# Nanobody swaps against a HigB family toxin

An arginine on a target strand meets both acidic and hydrophobic side chains of the starting nanobody. The target is a HigB family toxin of a type II toxin-antitoxin system from Enterobacterales.

Target sequence: MHLITQKALKDAAEKYPQHKTELVALGNTIAKGYFKKPESLKAVFPSLDNFKYLDKHYVFNVGGNELRVVAMVFFESQKCYIRVSGSPEPY

Starting nanobody: QVQLVESGGGLVQAGGSLRLSCAASGFTDDDYFDAWFRRAPGKEREFVAYIVDEFGITEYTDSVKGRFTISRDHAKNTVSLQMNSLRPEDTAVYYCAKLNIFYPDDYGYWGQGTRVTVSA

Backbone model:
Amino acid sequence: MHLITQKALKDAAEKYPQHKTELVALGNTIAKGYFKKPESLKAVFPSLDNFKYLDKHYVFNVGGNELRVVAMVFFESQKCYIRVSGSPEPY
Amino acid sequence: QVQLVESGGGLVQAGGSLRLSCAASGFTDDDYFDAWFRRAPGKEREFVAYIVDEFGITEYTDSVKGRFTISRDHAKNTVSLQMNSLRPEDTAVYYCAKLNIFYPDDYGYWGQGTRVTVSA
């Protein structure tokens, strides 16, 4: 799958070096894999979750709940756009 | 404070067009993306379109693909929905929203809604 936003993962790995190995592994797994459907992605990332009102948006938790990684995934074009936040939920 | 103000709703005949606009003020955070939702009479609110300006991405619910176009004007901080080839089933109250990128189900700002009625 084409990971369009590799810079976002690189920047997060620099900002959170304690999570660097997990973030690098996440990026490599996405980039090297072919994921036909959300179920194929969930098979590789069992903690993968989705959103009630938005299609094509998925969440990966990194470092337990320390990092929230949200991806827009377009299975037909095999494109993935990632954003990373180290902030807890808004109060 | 953040304010979303919708305009452009009204009554139109089937096959007609309307352009909805959403003016945003007091909003300076880029952790949000822009969306349109609608609520038809007796139904739950449903997704219509979103735009993620950073990536140049637009997405639409299947029933409006090819007929509706979402766009954003950075200079005016407005989001528009061009609705062409309108059908009676497009009759609804239309809402613009700014949804949190990381918590879109839980955190967002919503306009008051603008009514669109499409007559046969």

All structures and binding outcomes here are computed, and none comes from measurement. Numbering is sequential along each chain, not by antibody convention. Each trial makes swaps in the reference, the best nanobody so far.

## Trial 1: D30G + I57L

Asp30 in CDR1 grazes that arginine, target Arg83, while Ile57 in CDR2 contacts target Met72, Phe74 and Tyr81. The variant ranks worse, so the start remains the reference. It has no reliable placement on the target, leaving the cause unclear.

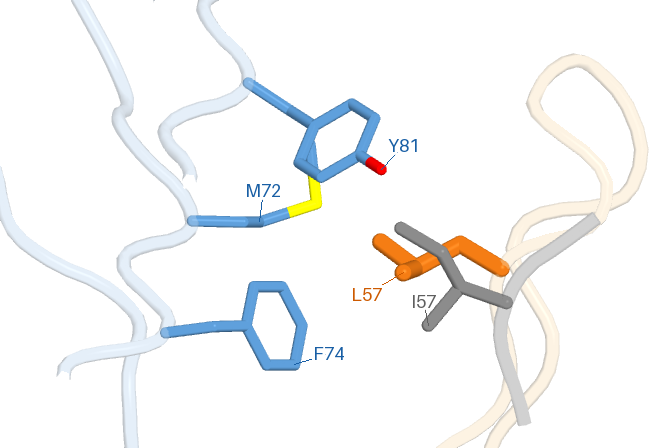
I57L beside target Met72, Phe74 and Tyr81, with the old side chain gray, the new one orange and target residues blue. Here and below, any dashes link polar atoms that lie close in one sampled model; some don't hold up in repeat predictions, and the text doesn't count them.

## Trial 2: E59D + Y107R

Glu59 in CDR2 forms a salt bridge with target Lys56 and touches Phe74; Tyr107 in CDR3 hydrogen-bonds to the backbone of target Pro90. The pair is predicted to be deleterious and is dropped. The pose is uncertain, but a shorter acid or a lost ring could be responsible.

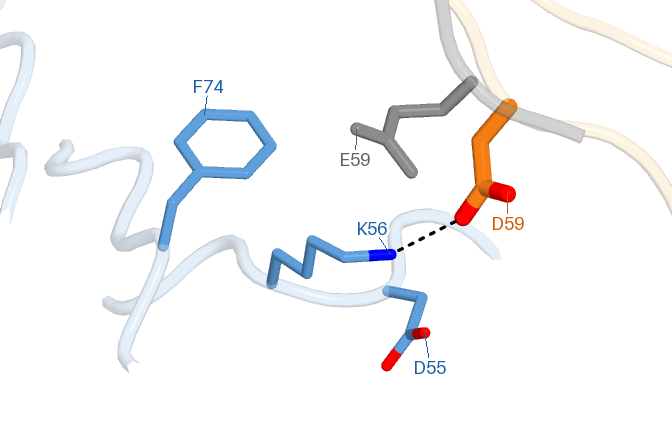
E59D with target Asp55, Lys56 and Phe74.

## Trial 3: V52I + F102N

Val52 in CDR2 touches target Met72. Phe102 in CDR3 lies across target Val70, Arg83, Val84 and Ser85, with a backbone hydrogen bond to Arg68. This variant is predicted to bind worse. No dependable complex emerges; losing the broad aromatic surface is a plausible cause, though neither swap is isolated.

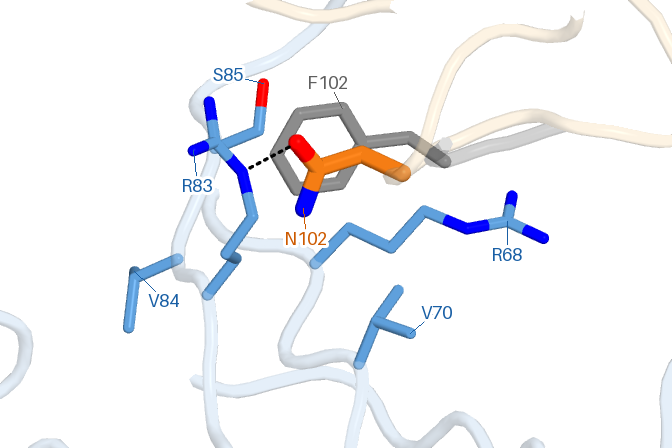
F102N among target Arg68, Val70, Arg83, Val84 and Ser85.

## Trial 4: D105Y

Asp105 in CDR3 sits against a target loop at Phe51, hydrogen-bonding to the backbone of Lys52 and Tyr53. Tyrosine is expected to reduce affinity sharply. Its placement is unresolved, but a bulky ring probably cannot reproduce the bonds of a compact carboxylate.

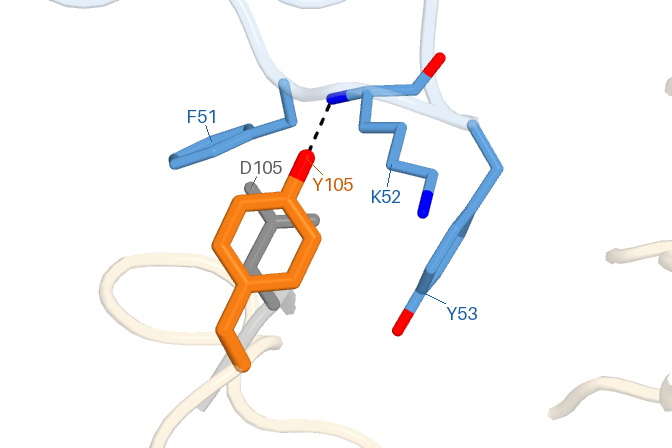
D105Y beside target Phe51, Lys52 and Tyr53.

## Trial 5: Y103K + P104Y

In CDR3, Tyr103 contacts target Arg68, Glu89 and Pro90, and Pro104 rests on target Phe51 and Leu54. The design ranks far worse. No trustworthy pose results; lysine may be repelled by target Arg68, or the loop may need proline's rigidity.

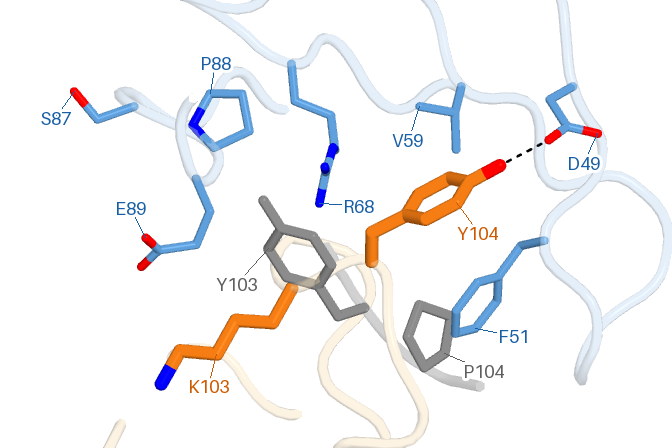
Y103K + P104Y with target residues including Phe51, Arg68 and Glu89.

## Trial 6: F55A

Phe55 in CDR2 nestles among target Thr5, Met72, Tyr81 and Arg83. By the model, the alanine variant is far less likely to bind. Its contacts are uncertain, but a methyl group presumably leaves much of this patch uncovered.

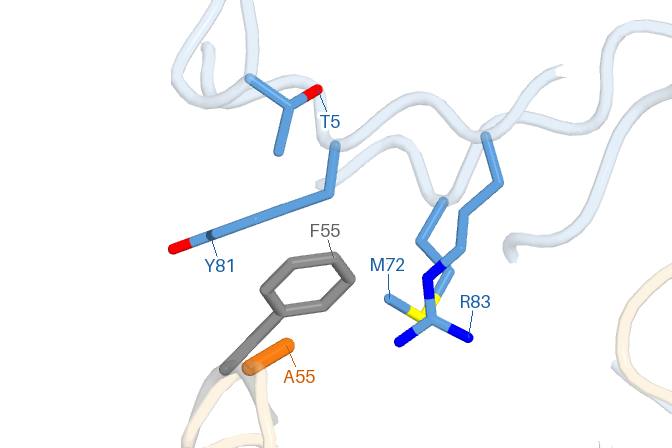
F55A, laid onto the earlier design's pose, near target Thr5, Met72, Tyr81 and Arg83.

## Trial 7: P104F

Binder Pro104, which meets target Phe51 and Leu54, now changes alone. The swap is predicted to be strongly deleterious, and the start is still the reference. The variant cannot be placed confidently. Hydrophobicity appears insufficient here, so proline's shape or backbone constraint probably matters.

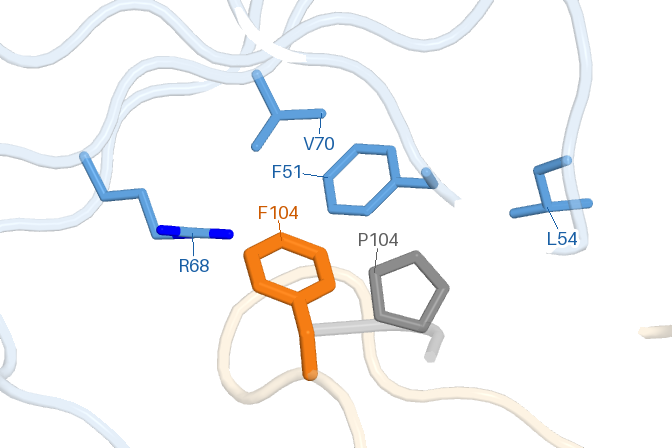
P104F, laid onto the earlier design's pose, near target Phe51, Leu54, Arg68 and Val70.

## Trial 8: I101W

Ile101 in CDR3 touches only target Arg83. With tryptophan, the design is predicted to bind far better and becomes the reference.

Trp101 spreads over target Val70, Met72, Tyr81 and Arg83 and hydrogen-bonds to the Val70 backbone. The indole likely suits these strands because it combines a wide nonpolar face with a hydrogen-bond donor. Target Arg83 also gains a backbone hydrogen bond with binder Asp30 and a salt bridge with binder Asp31, while binder Phe55 and Ile57 lose contact with target Met72.

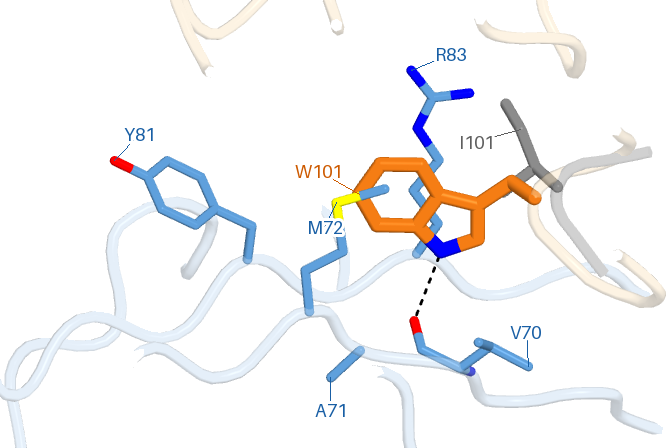
I101W among target Val70, Ala71, Met72, Tyr81 and Arg83.

## Trial 9: Y50H

Tyr50 in CDR2 contacts target Leu54, His57 and Met72. Histidine ranks worse than the new reference and is discarded. It retains only target Leu54, and binder Phe33 and Val52 lose target Met72, although binder Ile57 regains it. The smaller, more polar ring probably fills this patch less well.

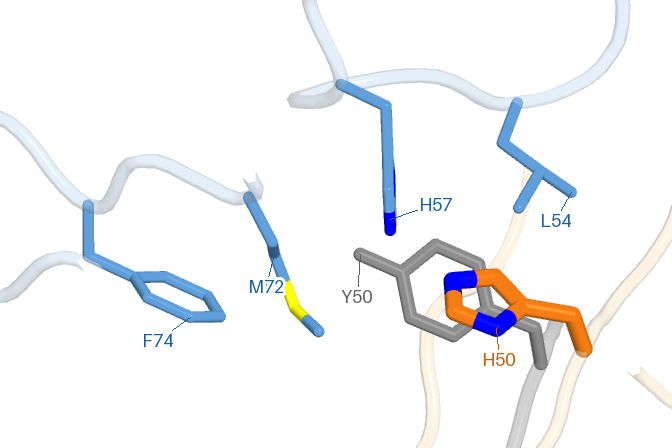
Y50H with target Leu54, His57, Met72 and Phe74.

## Trial 10: P104V + D105E

Binder Pro104 and Asp105 together cover the target loop from Phe51 to Leu54. The pair is expected to reduce affinity greatly. Both new residues touch the same neighbors, but Glu105 lacks the hydrogen bond to the target Tyr53 backbone, and binder Trp101 loses target Tyr81. A longer acid or a looser loop could explain the result.

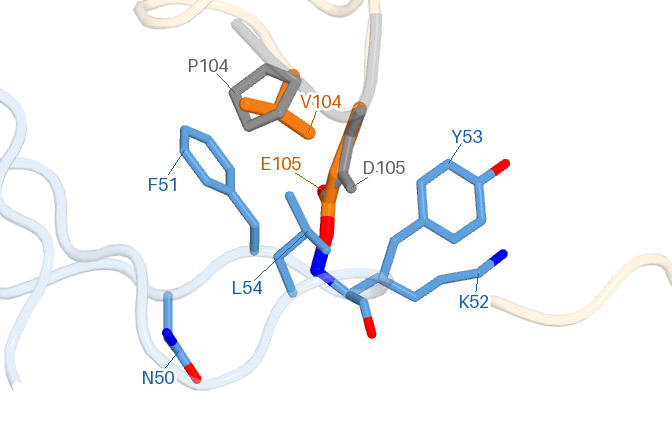
P104V + D105E along target Asn50 to Leu54.

## Trial 11: F33Y + F102G

Phe33 in CDR1 touches target Leu54 and Met72, while binder Phe102 covers target Arg68, Val70 and Arg83 to Ser85. The variant is predicted to bind far worse. Tyr33 hydrogen-bonds to target His57, but Gly102 keeps only the backbone bond to target Arg68. The pose shifts, and binder Asp30 and Asp31 lose their bonds to target Arg83. The missing ring is a likely but unproven cause.

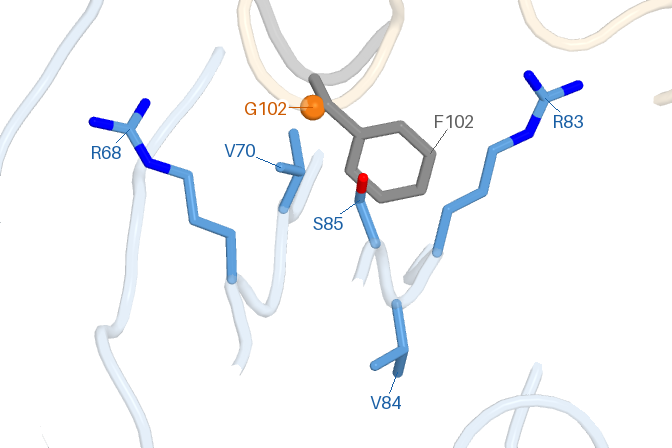
F102G among target Arg68, Val70, Arg83, Val84 and Ser85.

## Trial 12: Y103Q

Binder Tyr103 leans against target Arg68, Glu89 and Pro90. Glutamine ranks far worse. It trades those contacts for a hydrogen bond to the target Pro88 backbone, and binder Tyr107 loses target Pro90. The new bond apparently cannot replace aromatic packing against arginine and proline.

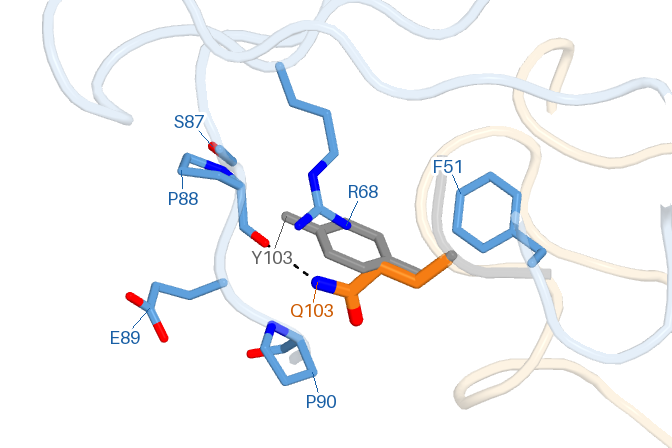
Y103Q with target residues including Arg68, Pro88, Glu89 and Pro90.

## Trial 13: Y32W + Y107E

Tyr32 in CDR1 brushes target Pro90, on which binder Tyr107 rests. The model finds this variant far less likely to bind, so the reference still carries only I101W. The geometry is unreliable; Glu107 might repel target Glu89, or Trp32 might crowd the interface.

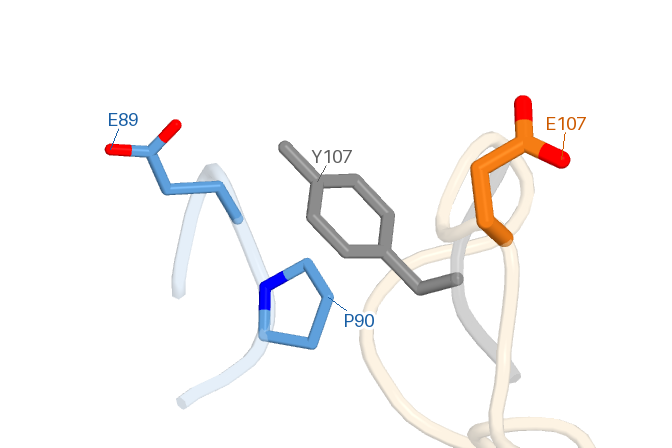
Y107E, laid onto the earlier design's pose, near target Glu89 and Pro90.

## Trial 14: D29Y + F33Y

In CDR1, Asp29 has no consistent target partner, and Phe33 touches target Leu54 and Met72. The pair is predicted to be beneficial, and both swaps join the reference.

Tyr29 reaches target Tyr91. Tyr33 gives up target Leu54, keeps Met72 and hydrogen-bonds to His57. Binder Tyr32 gains a hydrogen bond to the target Tyr91 backbone, and binder Trp101 adds target Ala71. These gains plausibly outweigh the lost contacts of binder Asp30 with target Arg83 and binder Tyr103 with target Glu89. Neither swap can be credited alone.

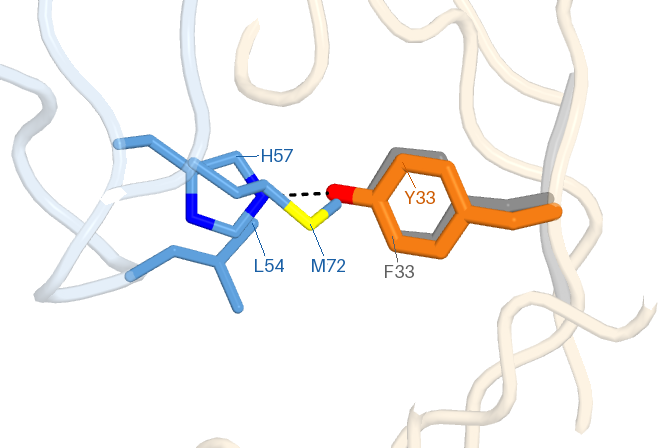
F33Y beside target Leu54, His57 and Met72.

## Trial 15: W101F + F102M

Binder Trp101 and Phe102 cover the target strands around Val70 and Arg83. Replacing both is expected to reduce affinity markedly. No convincing pose is found, but phenylalanine lacks the indole's donor and methionine lacks a flat ring, and either loss may matter.

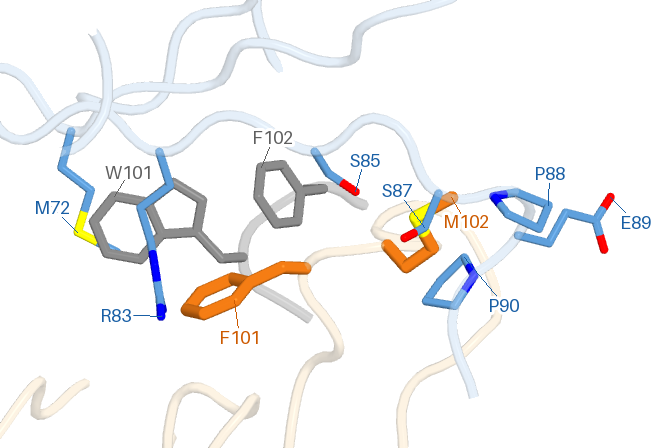
W101F + F102M, laid onto the earlier design's pose, with target residues including Met72, Arg83 and Ser85.

## Trial 16: D31Q + P104Y

Asp31 in CDR1 forms a salt bridge with target Arg83, and binder Pro104 meets target Phe51 and Leu54. The design ranks far worse and is not kept. In a shifted pose, Gln31 hydrogen-bonds to target Ser85 and Tyr104 to target Asp49, while CDR1 loses its hydrogen bonds to target Tyr91 and His57. Proline replacement is the likely culprit, given trial 7, though the lost salt bridge may contribute.

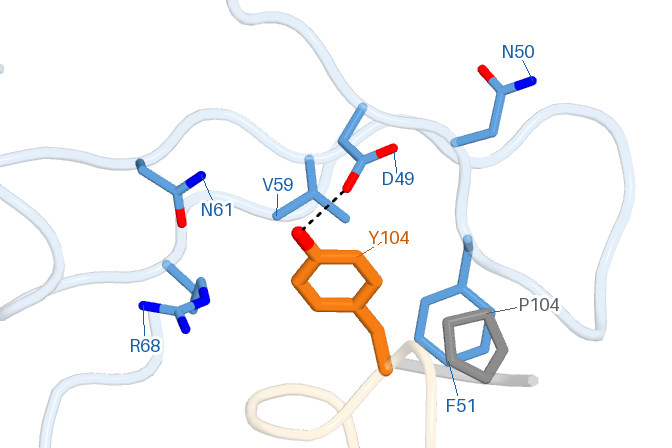
P104Y, with the old binder laid onto the new pose, near target Asp49, Phe51, Val59 and Arg68.

## Final design and target preferences

The best design carries D29Y + F33Y + I101W. It is predicted to bind far better than the start, with a confidently modelled interface.

Final nanobody: QVQLVESGGGLVQAGGSLRLSCAASGFTYDDYYDAWFRRAPGKEREFVAYIVDEFGITEYTDSVKGRFTISRDHAKNTVSLQMNSLRPEDTAVYYCAKLNWFYPDDYGYWGQGTRVTVSA

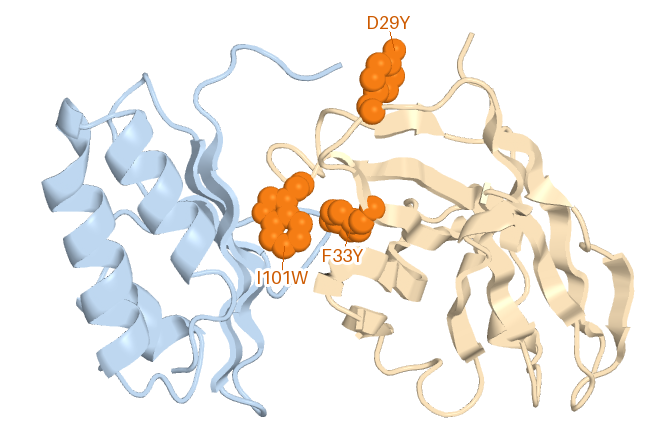
The final complex, with the target pale blue, the binder pale orange and side chains that differ from the start as orange spheres.

The predictions favor aromatic coverage of the target strands by binder Trp101, Phe102 and Phe55, with tryptophan also bonding to the backbone. They favor binder Tyr50 near target Leu54 and Met72, and binder Tyr103 against target Arg68 and Pro90. The target loop around Phe51 is best matched by the binder's rigid Pro104 and short, acidic Asp105.

Paired swaps give less direct support to binder Tyr29, Tyr33 and Tyr107, and to Asp31 and Glu59 facing target Arg83 and Lys56. The evidence for Phe102 is likewise paired. The predictions argue against shrinking the central aromatics, replacing Pro104 or enlarging Asp105, even when a swap offers a new hydrogen bond.